Q: The target is bacteriohemerythrin from an unclassified Rhodoblastus, possibly just one domain of it.

Target sequence: MNLPKLPLGVPLMDRDHAVLEQMFSTLPETKDANLLPLFEAIAQEICDHFSREEIMMEQAQVPILSCHKAQHAALLREVETMRAYLATAEAKVQRHQIGFVLTHLVANHVGGVDQVTSTFLTNRSSAGAPESDSASQPACMAS

Starting minibinder: PPTFEELVARVALLYYRNGRPADIFRYNESLRRRGARFTPLPELRAAYRAGDTRRAIRVLARKAKEPQ

In silico complex, binder last:
Amino acid sequence: MNLPKLPLGVPLMDRDHAVLEQMFSTLPETKDANLLPLFEAIAQEICDHFSREEIMMEQAQVPILSCHKAQHAALLREVETMRAYLATAEAKVQRHQIGFVLTHLVANHVGGVDQVTSTFLTNRSSAGAPESDSASQPACMAS
Amino acid sequence: PPTFEELVARVALLYYRNGRPADIFRYNESLRRRGARFTPLPELRAAYRAGDTRRAIRVLARKAKEPQ
């Protein structure tokens, strides 16, 4: 599992990411009959995590809220595409690898826009926020 | 429905958009070490080593559309 090496410093995000990391860690040992239920459990946790994140970002007035939500929607569309693949007969050979593809999809999100978001959230709670907005390039680009 | 290679390519493209082309190579090799079976992407490797963003995007787009 390769979710971020350092916690983001936002307890809700770090807790949810740890739950996802734990679920991902069970993939190599999961028998074929249990893989679809595990995928659905992970997909539900991703959805719930995004909902909690969006509420938190809205309450904190994070400037990149709209762009971050768009990335959540795009990621959930990829989850739907993966679900459609898993329903095919051709999935039998590669089914376990879909979980690892999903893991990388989430890791990309956490290592990108979640890091930018956490900066805004920690600065608000820390007080004395830095003034380097112009130097930061958010990774928040719609795909 | 998408092919497995298309799913791999779609996620690799997100790595490219959010970071560095080198992460795409590490992503592909991580899947291979876990037993994923898909067509090797030697042109993608060459493109990201050269920093050729447009070439990498063309390779990913082509692979995402190919049948198995």

Where is the site?

A: It is a largely helical surface, including target Y85, Q97, F100, V101, H104 and N108, which two binder helices lie against. All structures and effects here come from computation, and none from experiment.

Q: What does the binder swap F4T do?

A: It scores below the starting design, our first baseline. F4 lies against target Y85, Q94, Q97, I98 and V101, a patch threonine is probably too small to cover. No reliable pose emerges.

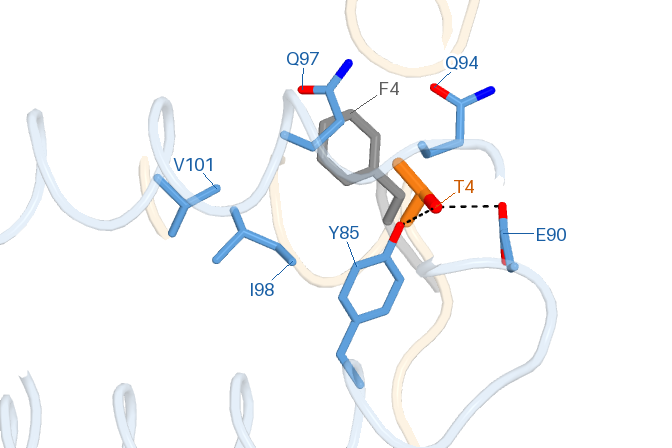
F4T near target Y85, Q97 and I98, with the old side chain gray, the new one orange and target residues blue. In every panel, a dashed line is a polar contact in that particular model; the text counts only contacts that most of the models share.

Q: And T3V, next door?

A: This also scores below the baseline. Binder T3 only grazes target Y85, so its contacts do not explain why the pose becomes uncertain with valine.

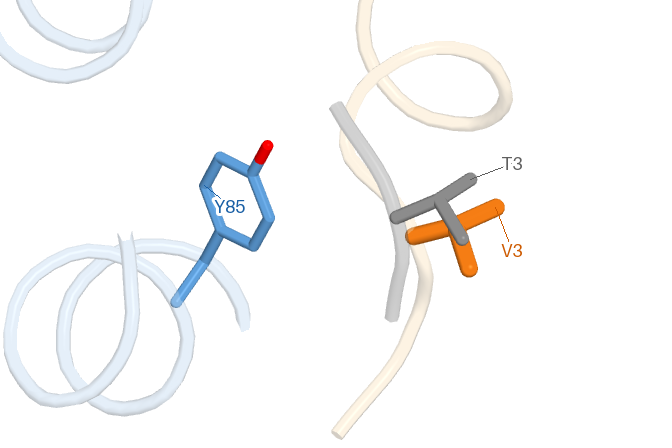
T3V beside target Y85.

Q: What about Y15W?

A: It scores above the baseline and replaces it. Like tyrosine, tryptophan hydrogen-bonds to target H104 and touches N108, but it also reaches A107, so the broader ring may suit this surface. The pose shifts too, with binder N28 gaining a hydrogen bond to H104 and R34 losing its contacts with Q97 and F100.

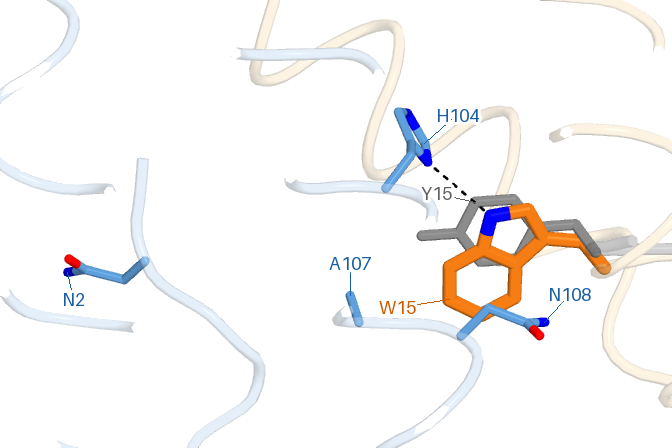
Y15W with target H104, A107 and N108.

Q: How do Y27F and R34M fare together?

A: The pair scores above the baseline and is carried forward. As the pose shifts again, binder position 27 trades target P4 and A107 for F100 and V101, keeping H104. R34 touches only target M1, whereas M34 meets H96, Q97 and F100 and makes a backbone hydrogen bond to Q97. Less polar side chains plausibly suit the greasy surface around F100, though neither swap can be credited alone.

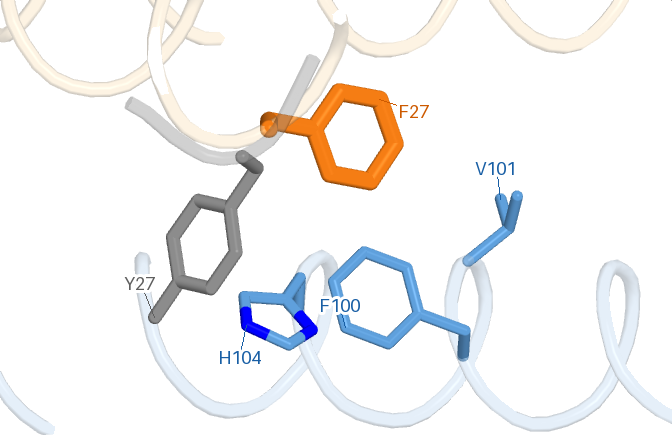
Y27F near target F100, V101 and H104, with the old binder laid onto the new pose.

Q: Next, L7N, N18H, R20Y and R37E?

A: That design scores far below the baseline, with no dependable pose. Binder L7 rests on target T81, M82 and Y85, and R20 hydrogen-bonds to the backbone of N108, so either loss could matter. N18 touches target Q71, and R37 has no lasting partner.

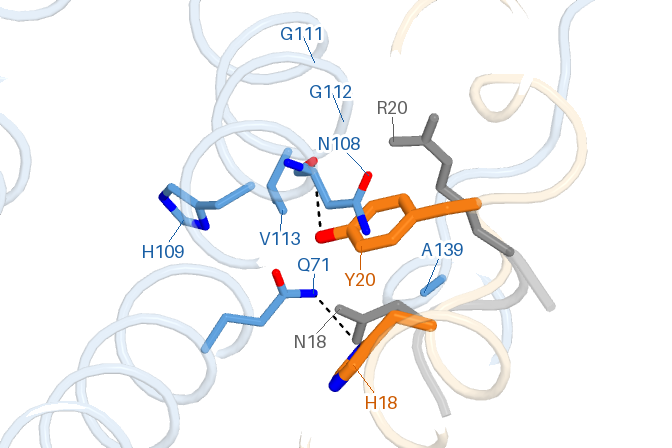
R20Y and N18H near target Q71, N108 and G111.

Q: What does L7E do by itself?

A: It scores far below the baseline, and the binder cannot be placed with confidence. Glutamate would bring a charge against target M82 and Y85, where leucine offers a nonpolar surface, and burying it is probably costly.

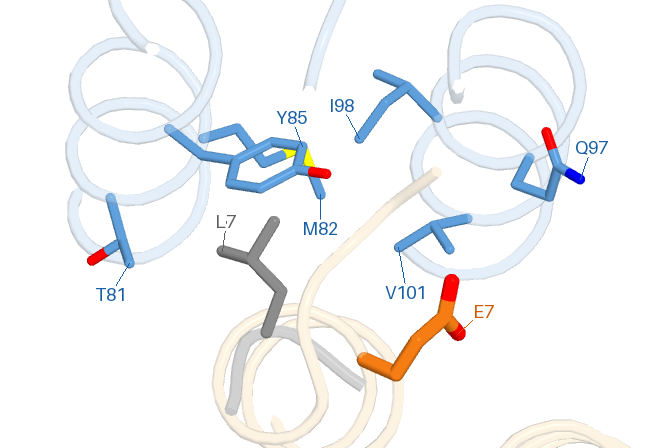
L7E near target T81, M82 and Y85, with the variant laid onto the earlier pose.

Q: And R20Y with F27Y?

A: Together they score far below the baseline, without a settled pose. One removes the arginine that bonds to target N108; the other restores a hydroxyl beside target F100 and V101. Either might be responsible.

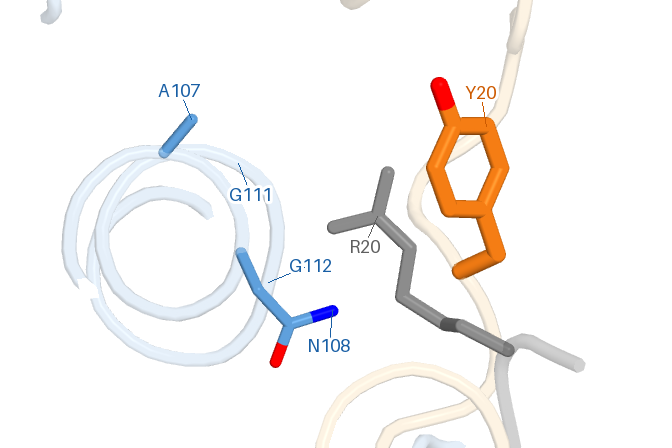
R20Y near target N108 and G111.

Q: What happens with L31A?

A: The design scores below the baseline. Binder L31 spans target Q97, F100 and V101, while alanine reaches only F100. Other contacts rearrange, apparently without making up for leucine's fit.

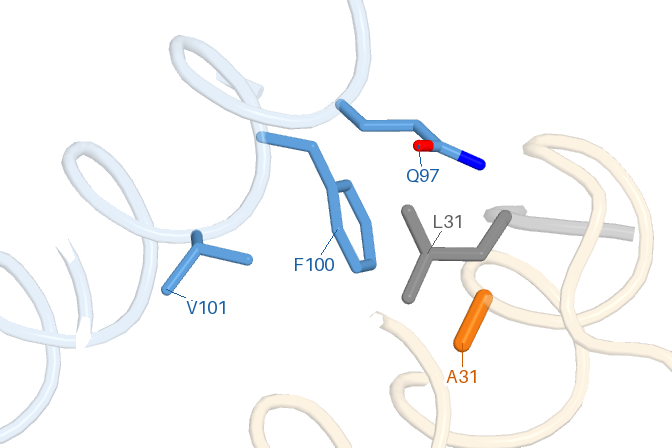
L31A with target Q97, F100 and V101.

Q: What about I24G?

A: It scores far above the baseline and takes its place. Neither residue has a steady target contact, so the effect looks indirect. Binder V11 regains target H104, and W15 recovers A107 and its hydrogen bond to H104, while R20 no longer rests against N108. Removing bulk may let the helices settle differently.

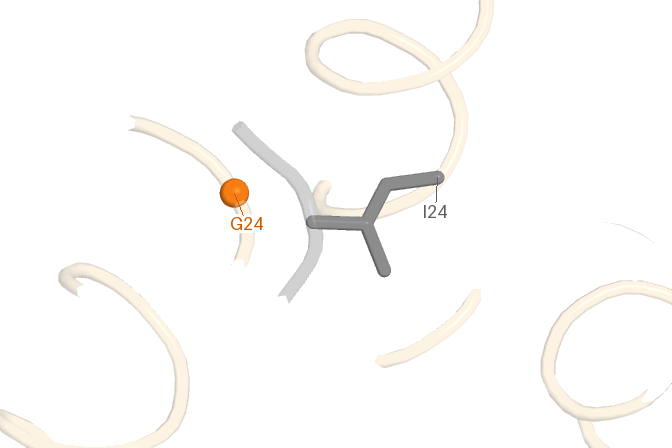
I24G, with no target residue close enough to draw.

Q: How about N18V with F27M?

A: This pair scores far below the baseline. Binder N18 now hydrogen-bonds to target N108, which valine can only touch. Methionine keeps target F100 and H104 but loses the ring's contact with V101. Both losses are plausible causes.

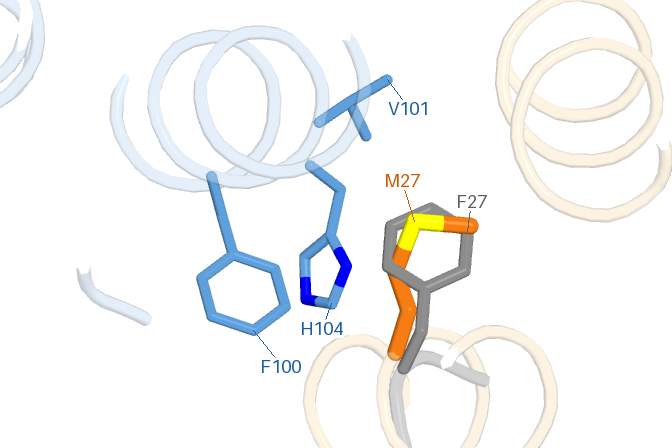
F27M with target F100, V101 and H104.

Q: And R10Y, V11N, W15K and M34T?

A: The combination scores far below the baseline and yields no trustworthy pose. It removes binder R10's salt bridge to target E78, makes V11 polar beside target V101 and L105, replaces the ring by H104 with a charged chain, and shortens the residue over F100. Their effects cannot be separated.

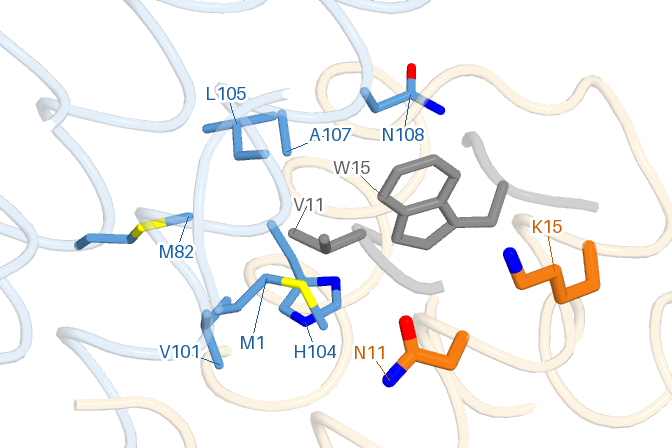
W15K and V11N near target V101, H104, L105 and N108, with the variant laid onto the earlier pose.

Q: What do F4Y and M34R do?

A: They score far below the baseline. Tyrosine keeps all of phenylalanine's target partners, but arginine retains only F100, losing Q97 and the backbone hydrogen bond. Binder W15 and N18 lose their hydrogen bonds too. The contacts point toward M34R, though the added hydroxyl may also cost something.

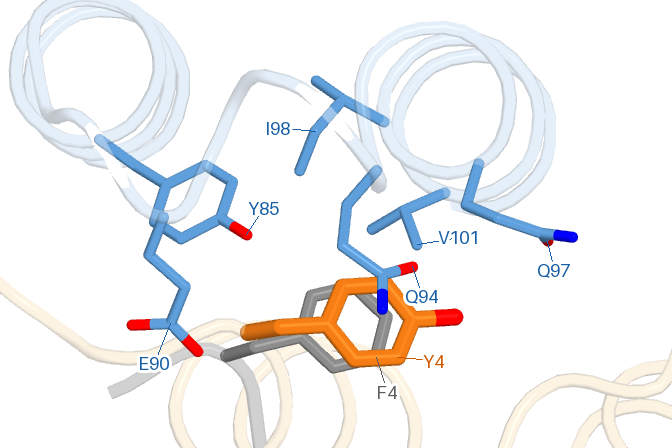
F4Y among target Y85, Q94, Q97 and I98.

Q: And F4H with L31Y?

A: Their design scores far below the baseline, its placement uncertain. Histidine is more polar than the phenylalanine beside target Y85 and I98, and tyrosine may crowd leucine's place against F100 and V101.

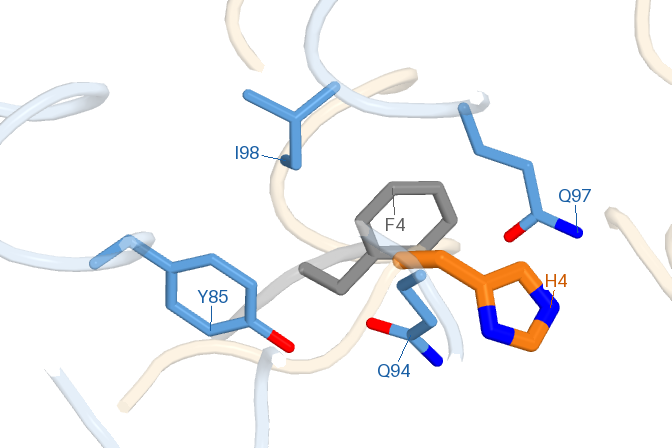
F4H near target Y85, Q97 and I98, with the variant laid onto the earlier pose.

Q: What about T3I, D23R, S30E and T39S?

A: This set scores above the baseline, and all four are kept. Binder I3 leans on target Y85, which threonine only brushes. R23 gains glancing contact with target N2, H104 and A107, E30 touches F100 as serine does, and position 39 still has no steady partner. Isoleucine's longer reach could help where valine does not, but no swap is isolated.

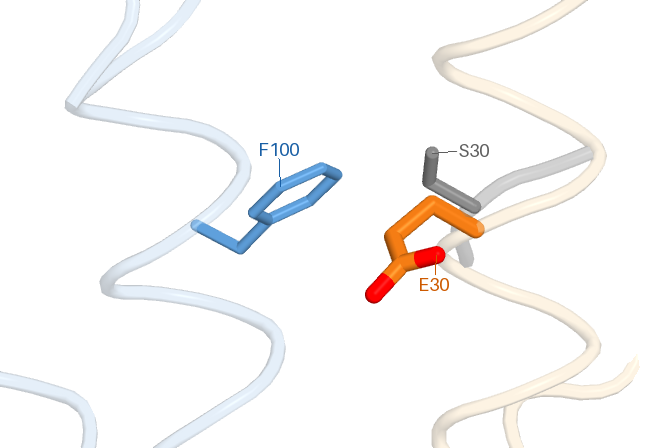
S30E beside target F100.

Q: Then L7A, L14W, N18D and L31P?

A: These score far below the baseline, leaving no credible pose. Alanine shortens the binder side chain against target M82 and V101, and proline likely distorts the second helix. The other two swaps alter residues that hydrogen-bond to target N108, L14 through a backbone bond. Any could contribute.

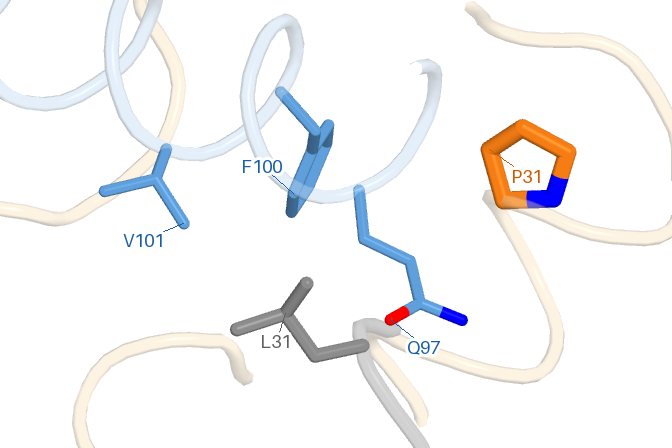
L31P near target Q97, F100 and V101, with the variant laid onto the earlier pose.

Q: How do F27W and A36F fare?

A: Far below the baseline is where they score. Neither larger ring finds a new partner: binder position 27 still meets target F100, V101 and H104, and position 36 meets Q97. L14's backbone hydrogen bond to N108 disappears. Crowding is possible, but the contacts explain little.

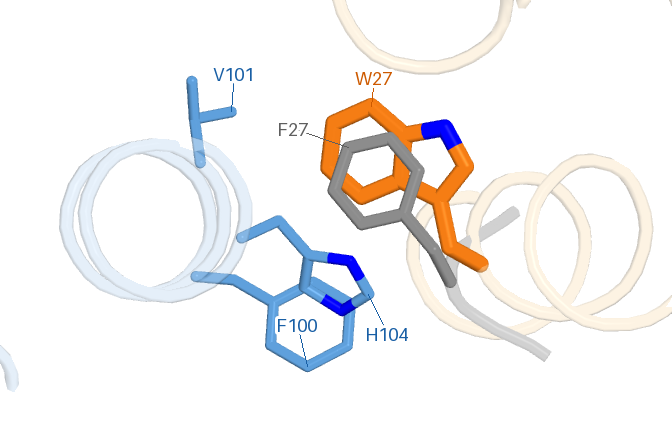
F27W with target F100, V101 and H104.

Q: And L31V?

A: It scores far below the baseline, with no convincing pose. Valine is shorter and branches near the backbone, which may suit both the helix and the surface of target Q97, F100 and V101 poorly. Size alone cannot explain it, since alanine keeps a pose in an earlier baseline.

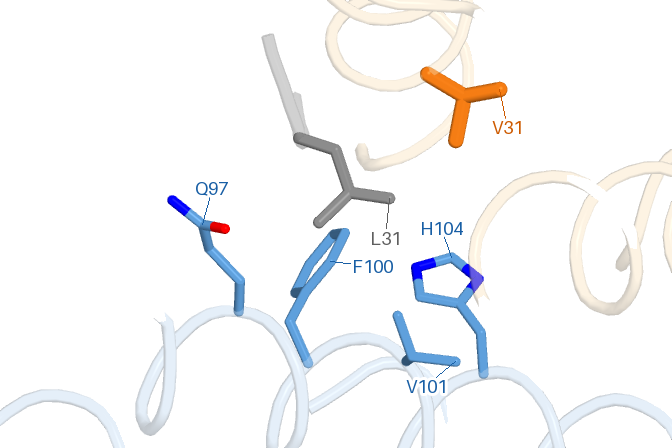
L31V near target Q97, F100 and V101, with the variant laid onto the earlier pose.

Q: Which design is best overall?

A: The one carrying T3I, Y15W, D23R, I24G, Y27F, S30E, R34M and T39S. It scores far above the start, with a confidently predicted interface.

Final sequence: PPIFEELVARVALLWYRNGRPARGFRFNEELRRMGARFSPLPELRAAYRAGDTRRAIRVLARKAKEPQ

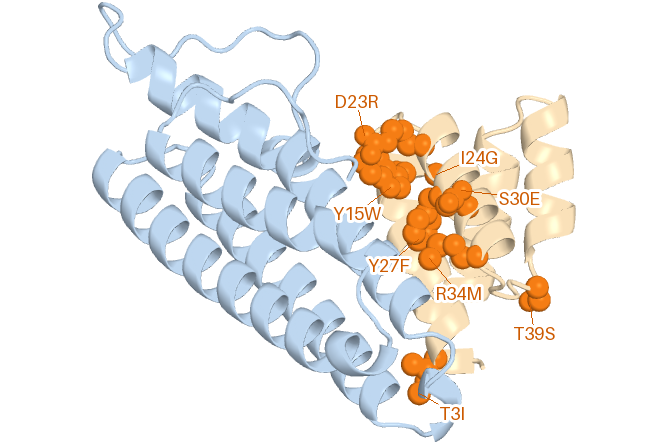
The final complex, with the target pale blue, the binder pale orange and side chains that differ from the start as orange spheres.

Q: What does this target want from a binder?

A: The predictions favor a nonpolar core: binder F4 against target Y85 and I98, L7 against M82 and V101, and L31 across Q97, F100 and V101, each supported by a single swap. They also favor tryptophan at 15, by target H104 and A107, and glycine at 24, away from direct contact.

On evidence from combined swaps, they favor binder F27 and M34 around target F100, V11 against V101 and L105, and polar partners at the edges, R10 for target E78 and N18 for N108. They disfavor a small polar residue at 4, a charge at 7 and shorter side chains at 31, and, less certainly, extra bulk at 27, 31 or 36.